# Design review: a minibinder against a DUF2294 domain-containing protein

The target is a DUF2294 domain-containing protein from a Deltaproteobacteria bacterium.

Target sequence: MGEFTRTKGEIEAAISEAIVRFEIDYMGRGPKEARSYIVEDIILVRLKGMLTPAEQHLTKTADGVDLIKKMRATIIDSARAEFSRVITNTTGIAVRDILTDISTDTGERIFVFILDRNLGRELTRKMSP

Starting binder sequence: SEHLKEMVEVAKEALQDVRDSRERVLSREGLSDETRERRRRIFDRIERLLKEILAGLIEELAQ

Structure prediction before any mutation:
Amino acid sequence: MGEFTRTKGEIEAAISEAIVRFEIDYMGRGPKEARSYIVEDIILVRLKGMLTPAEQHLTKTADGVDLIKKMRATIIDSARAEFSRVITNTTGIAVRDILTDISTDTGERIFVFILDRNLGRELTRKMSP
Amino acid sequence: SEHLKEMVEVAKEALQDVRDSRERVLSREGLSDETRERRRRIFDRIERLLKEILAGLIEELAQ
């Protein structure tokens, strides 16, 4: 609500905060750091510090990597509609698709939210009467 | 094996983390019945699927 046009940076921060909250709500723990970037019609979210020390130890084998990826994909897939809702509530724009994976080498997760409109372009346009 | 036991323990921890979150999230004040039910179904699915993963690991360990 409201007539205000939020800055690109303000929207990016709001997205990061909402995703961190979501991670805590459904996984029980959040990342150490989150950053979001609006680029044209996509939103890239980078989460750092996703693995516990025990999980990091398991990633030394292929079986451990497979387990970590399977468990995290299970959570994300089960909550996919809620991730879309979070982005739509924050941006006002529907999400067409979500691409995501965790890097067990770096302990980072990347989200790419593909939007129905070009948010980046909309935010650079001037609001002039 | 020792590695398989470690995998079981990590899966157990993940499931417990989800269960703790479920309790915290679903007991929040001010949730509408609709929101509570929607979130409950998500947690039900997550727990069911993680339990299946854990059961598979335990079965492997027993062989």

All structures here are computed rather than measured, as is every verdict on whether an edit strengthens, weakens or maintains binding.

## The helix ends and the connecting loop

Step 1 applies L49→Q/E60→R to the binder's second helix. L49 rests against target T74, while E60 has no stable partner. The variant is predicted to be an improved binder and becomes the reference, the design on which further edits are made. Q49 keeps the contact with T74, and R60 forms a salt bridge with target D63. Replacing an acid with a base near that aspartate is the likely benefit, although the two edits are not tested separately.

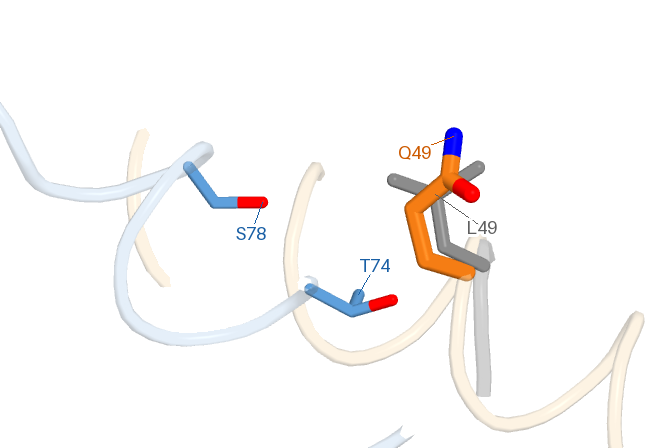
L49→Q beside target T74 and S78, with the old side chain in gray, the new one in orange and target residues in blue. These views use one predicted model apiece and draw its polar contacts as dashes; only those that persist from model to model count as bonds in the text.

Step 2 is R28→N/L57→W. In the binder's loop, R28 pairs with target D25, and late in the second helix L57 lies against target L67. With these edits, the modelled complex seems far more loosely bound, and the reference stays. N28 has no lasting contact, W57 meets target L58 instead of L67, and the binder shifts, losing the hydrogen bond from its H3 to target T61. The bulky indole may be unable to fit where leucine sits.

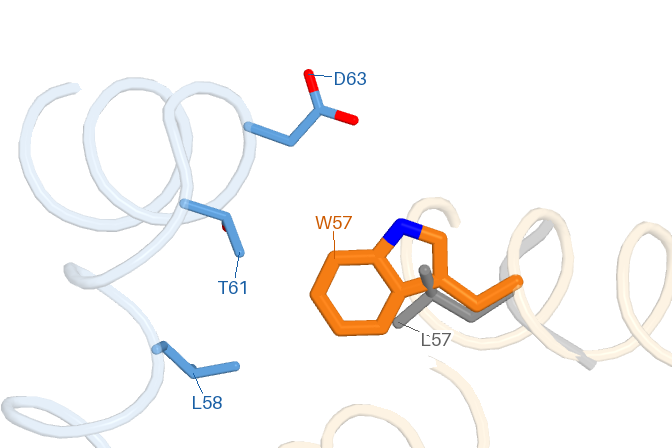
L57→W near target L58, T61 and D63, with the old binder overlaid on the new pose.

Step 3 tries H3→Y/F43→M. At the start of the first helix, H3 touches target L58 and T61 and hydrogen-bonds to the latter; on the second helix, F43 meets target Y26. If tested, this pair is expected to come out behind the reference. Y3 keeps the histidine's contacts and adds a hydrogen bond to the L58 backbone, and M43 still reaches Y26. The contacts do not explain the loss, though flexible methionine may be a poorer partner for tyrosine than an aromatic ring is.

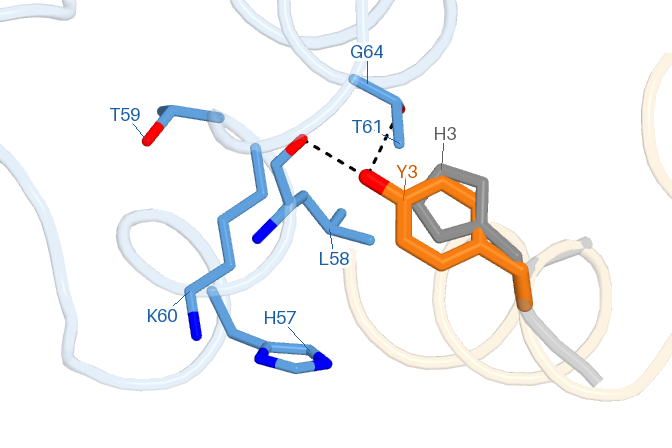
H3→Y with target H57, L58, T59, K60, T61 and G64.

Step 4, D17→N/R28→E, changes two salt-bridging residues: binder D17 pairs with target R29, and binder R28 with target D25. The edited binder is predicted to hold the target about as firmly, and the reference is kept. N17 only grazes target M27, G28 and R29, and E28 finds no steady partner. Both bridges disappear, which suggests that neither is essential, at least when the net charge falls only modestly.

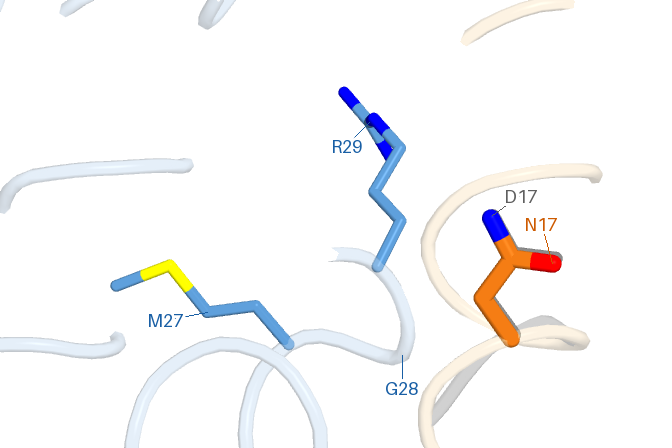
D17→N facing target M27, G28 and R29.

Step 5 makes H3→T/Q49→H, replacing the histidine on target L58 and T61 and the glutamine on target T74. In the prediction, the variant behaves as an equivalent of the reference and is not adopted. T3 retains only the packing against T61, while H49 stays on T74 and hydrogen-bonds to target S78. Either both positions are tolerant or a small gain offsets a small loss.

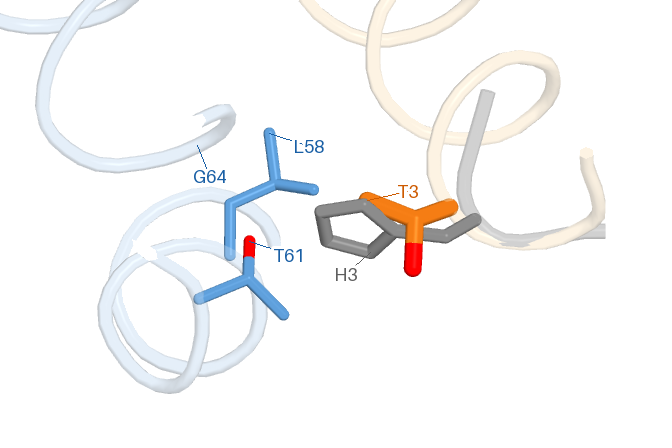
H3→T near target L58, T61 and G64.

Step 6 combines D17→N/R60→L, at the binder's salt bridges to target R29 and D63 respectively. The computed complex seems much more loosely bound. N17 again only brushes the target, and L60 makes no stable contact. Since D17→N is tolerated in step 4, losing the bridge to D63 is the likelier cause, though the different companion edit leaves some doubt.

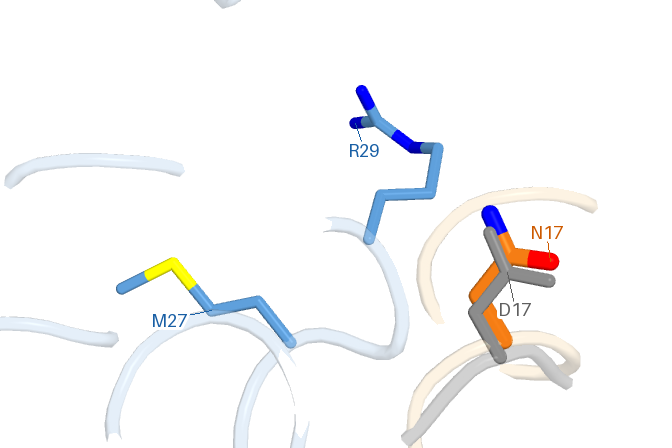
D17→N beside target M27 and R29.

## The hydrophobic face and its borders

Step 7 is M7→I/V18→L, both on the first helix. M7 lies among target L58, D63 and L67, whereas V18 scarcely reaches target Y26. In a test, this variant is predicted to fall far behind the reference. I7 keeps those neighbors and adds target G64, and L18 remains marginal, but binder V10 loses target A54 and binder L57 loses target L67. Branching close to the backbone at position 7, or extra bulk at 18, may disturb how the helices settle together on the target.

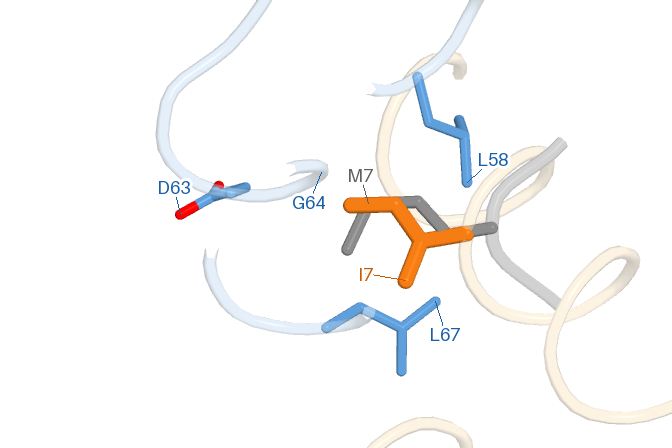
M7→I among target L58, D63, G64 and L67.

Step 8 introduces A11→P/R45→K. A11 makes glancing contact with target M71, and R45 hydrogen-bonds to the backbone of target S78. As modelled, the binder holds the target less firmly. P11 grazes target L67 and M71, and K45 leans on S78 without the hydrogen bond. Proline lacks the amide hydrogen that a helix needs, so a strained first helix is plausible, and the lost bond may contribute.

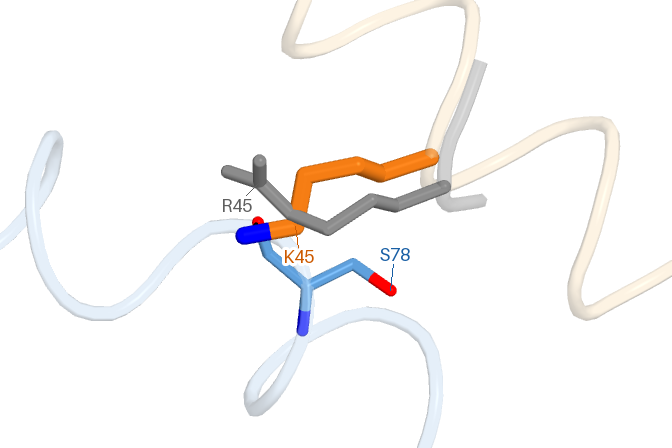
R45→K next to target S78.

Step 9 tries R24→Q/Q49→M. R24 donates a hydrogen bond to the backbone of target I24, and Q49 sits on target T74. The variant is computed to be a compromised binder. M49 preserves the T74 contact, but the shorter Q24 no longer engages the target. Position 49 has already accepted other side chains, so the loss of arginine's reach is the more likely explanation.

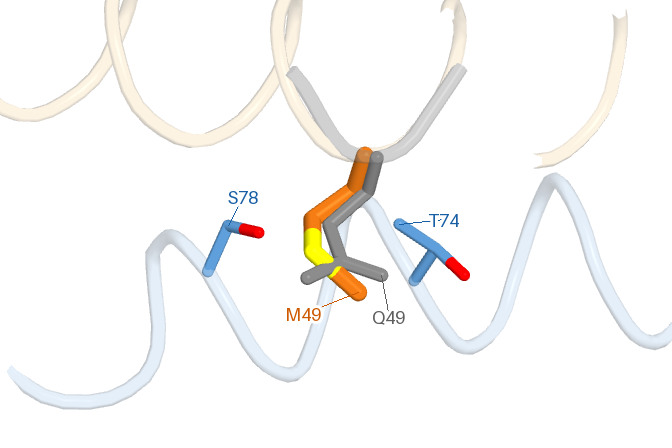
Q49→M with target T74 and S78.

## The second helix along target M71 to R85

Step 10 makes E6→R/I42→Y. E6 hydrogen-bonds to target H57, while I42 fits among target Y26, A79 and E82. The predicted complex seems more loosely bound. R6 touches H57 without bonding to it, and Y42 lies on target S78 and E82, away from Y26 and A79. The ring may be too large for this site, or the missing hydrogen bond may matter; new contacts between binder R39 and target Y26 apparently do not compensate.

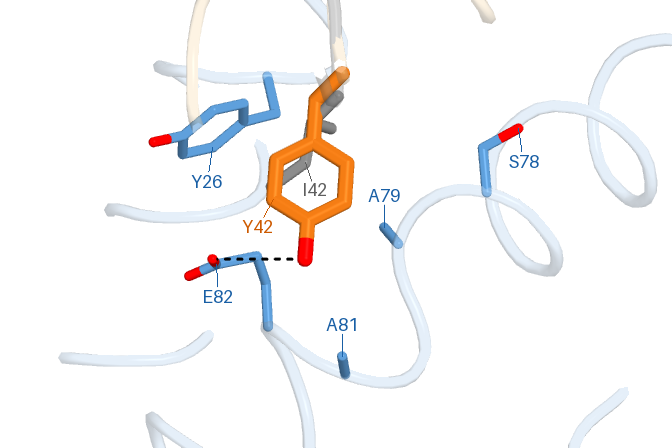
I42→Y amid target Y26, S78, A79, A81 and E82.

Step 11, I42→Y/L50→H, pairs the same replacement of I42 with an edit to the leucine that rests on target M71. If tested, it is expected to trail the reference by a wide margin. This time Y42 touches target Y26, S78 and A79, and H50 remains against M71. A polar imidazole is probably costly to bury beside methionine, although the tyrosine may share the blame.

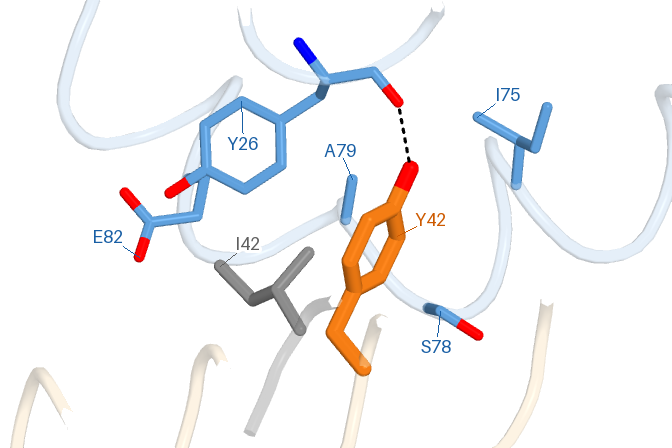
I42→Y with target Y26, I75, S78, A79 and E82.

Step 12 is R38→Q/L50→V. R38 forms a salt bridge with target E82 while lying against the like-charged target R85, and L50 covers target M71. The binder is predicted to hold the target far less firmly. Q38 hardly reaches either neighbor, and the shorter V50 loses its hold on M71. Together with step 11, this suggests that position 50 needs leucine's length and nonpolar character, but the lost salt bridge could also be responsible.

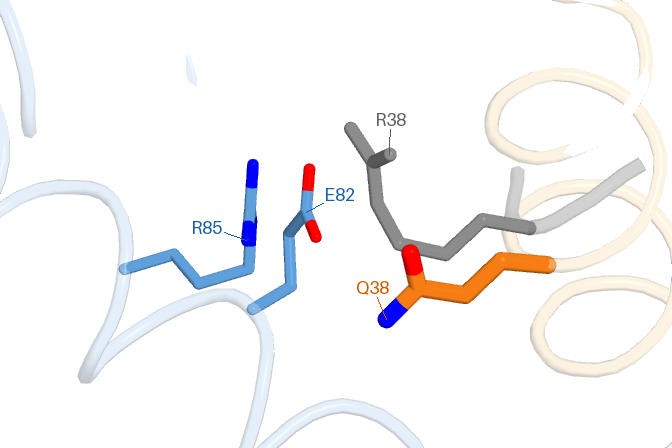
R38→Q opposite target E82 and R85.

## The edges near target T61 and T74

Step 13 tries H3→L/R19→M. H3 contacts target L58 and T61, and R19 has no regular partner on the target. The variant is modelled as a binder equivalent to the reference, which stays. L3 touches only T61, with no hydrogen bond, and M19 remains unengaged. As in step 5, the histidine's bond appears dispensable.

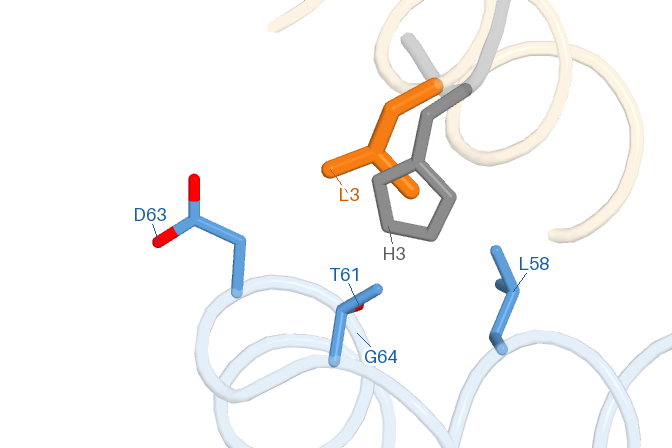
H3→L near target L58, T61, D63 and G64.

Step 14 makes Q49→R/I53→M, where Q49 meets target T74 and I53 lies across target K70 and M71. The computed complex seems about as tightly bound, and neither edit is kept. Both new residues retain the old partners, while binder R39 gains a salt bridge to target E82 and binder I46 reaches target S78. The long aliphatic portions of the new side chains probably supply much the same packing.

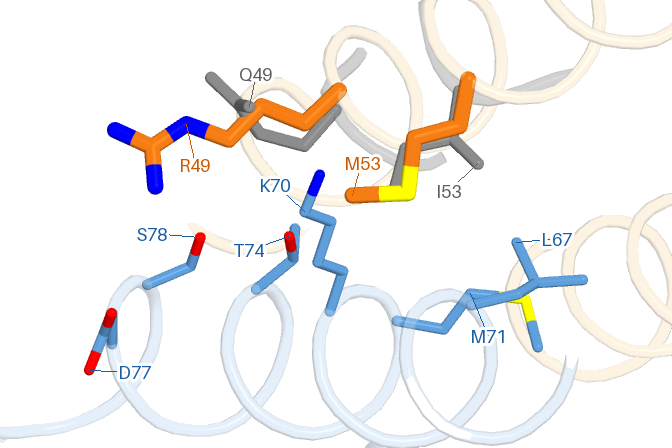
Q49→R and I53→M along target L67, K70, M71, T74, D77 and S78.

Step 15 is A11→S/Q49→N, changing the alanine that skims target M71 and the glutamine on target T74. A test is expected to place it level with the reference, so it is not carried forward. S11 lightly touches target L67 and M71, and N49 stays on T74 while hydrogen-bonding to it and to target S78. Such bonds may merely replace ones to water, which would explain why they add little.

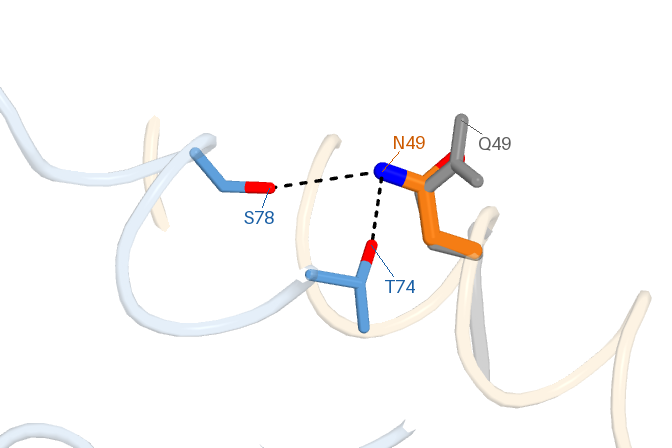
Q49→N beside target T74 and S78.

Step 16, H3→L/E29→R, revisits the histidine on target L58 and T61 and reverses the charge of a binder loop residue with no stable target contact. The binder is predicted to hold on about as firmly, leaving the reference unchanged. L3 again touches only T61, and the new arginine finds no partner, so the charge at binder position 29 seems to matter little.

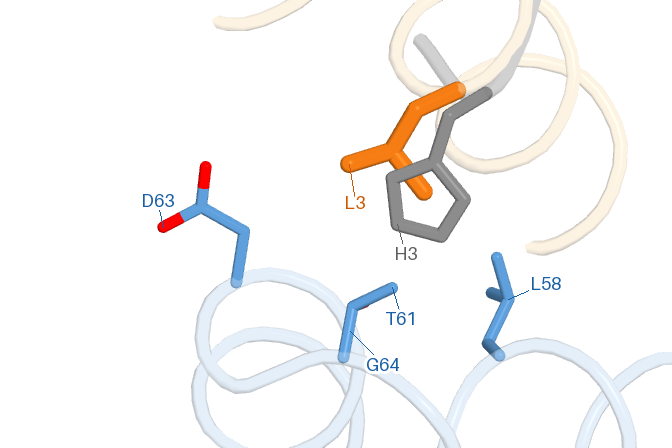
H3→L with target L58, T61, D63 and G64.

## The region around target Y26, M27 and R29

Step 17 introduces A14→F/I42→Q. On the first helix A14 touches target M71, and on the second I42 sits among target Y26, A79 and E82. The variant is predicted to be an improved binder and becomes the reference. F14 spans target M27, M71, R72 and I75, and Q42 hydrogen-bonds to Y26 and E82. Binder S21 also gains contacts with target Y26, and binder R39 pairs with target D25. The phenyl ring probably fills nonpolar space that alanine leaves empty, while glutamine suits its polar neighbors, but neither edit can be credited alone.

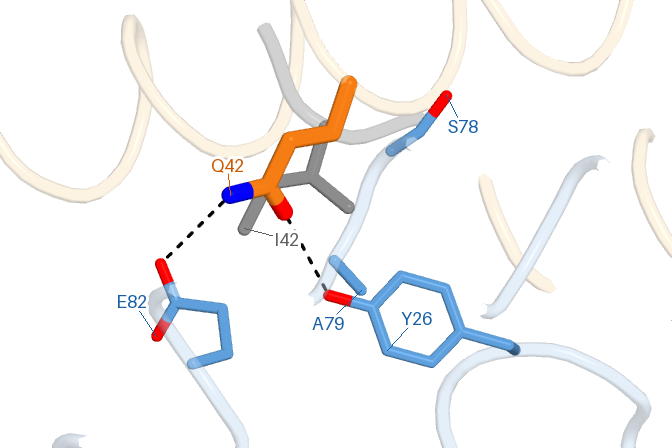
I42→Q among target Y26, S78, A79 and E82.

Step 18 makes E6→D/D17→E, shortening the acid bonded to target H57 and lengthening the one paired with target R29. The modelled complex seems about as tightly bound as the new reference, which is retained. D6 keeps the hydrogen bond and E17 the salt bridge. Both sites appear flexible enough to accommodate a difference of one methylene group.

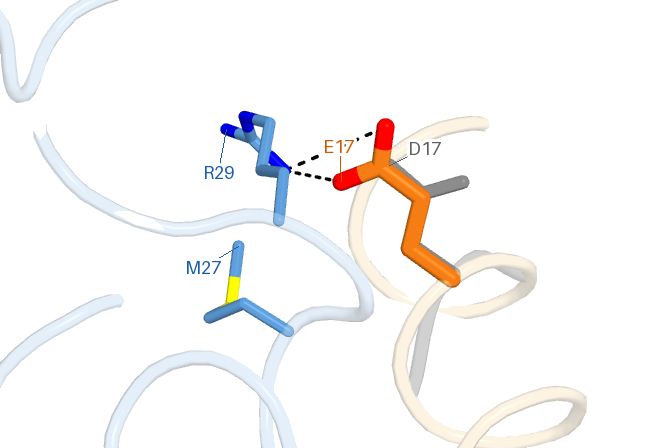
D17→E facing target M27 and R29.

Step 19 tries D17→E/V18→Y, at the bridge to target R29 and the valine just within reach of target Y26. If tested, it is predicted to come out behind the reference. E17 keeps the bridge, and Y18 only grazes target Y26 and I75. Meanwhile binder F14 loses target M27, and binder S21 moves from Y26 to the backbone of target I24 and D25. Since D17→E is tolerated in step 18, the likelier cause is a large ring at 18 that displaces its neighbors.

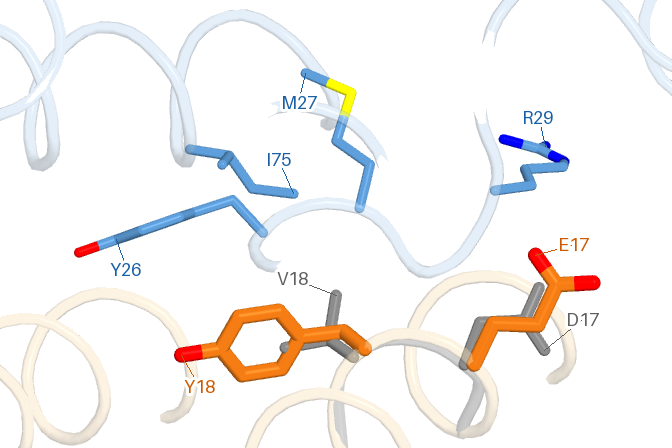
D17→E and V18→Y near target Y26, M27, R29 and I75.

## The whole interface

The best design is the reference from step 17, carrying A14→F/I42→Q/L49→Q/E60→R. It is predicted to bind far better than the starting design, and its interface is modelled with confidence.

Final binder sequence: SEHLKEMVEVAKEFLQDVRDSRERVLSREGLSDETRERRRRQFDRIERQLKEILAGLIERLAQ

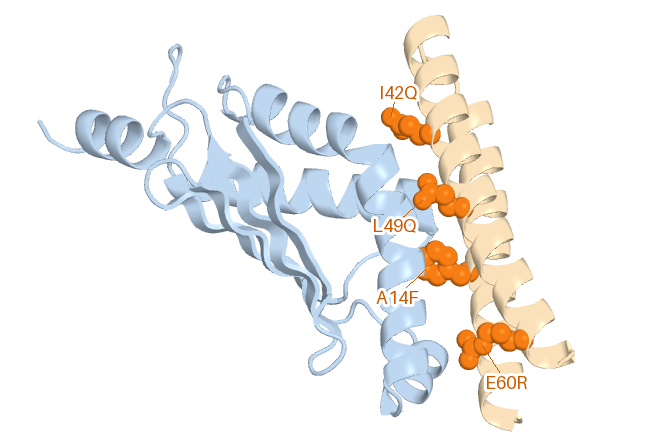
The final complex, with the target in pale blue, the binder in pale orange and the side chains that differ from the start as orange spheres.

The predictions favor a continuous nonpolar face across both binder helices. Binder M7, V10 and L57 cover the patch formed by target A54, L58 and L67, while binder F14, L50 and I53 surround target M71. Binder F43 and I46 extend this face to target Y26. An aromatic ring appears to suit position 14 and leucine positions 50 and 57, and position 53 also accepts methionine.

Around that face, the favored design places binder R60 opposite target D63 and binder Q42 between target Y26 and E82. It keeps arginines at 24, 38 and 45, reaching the target's I24 backbone, E82 side chain and S78 backbone respectively. Either acid serves at binder positions 6 and 17. Position 49 accepts varied side chains, position 3 accepts threonine or leucine, and extra hydrogen bonds at these two sites bring no evident predicted gain.

The predictions argue against large rings at binder positions 18, 42 and 57, a polar or shorter residue at 50, proline within the first helix, and loss of the positive charge at 60. Isoleucine at 7, leucine at 18, methionine at 43 and arginine at 6 also appear only in variants predicted to bind less well. Every edit is made as one of a pair, so these preferences for single positions remain inferences.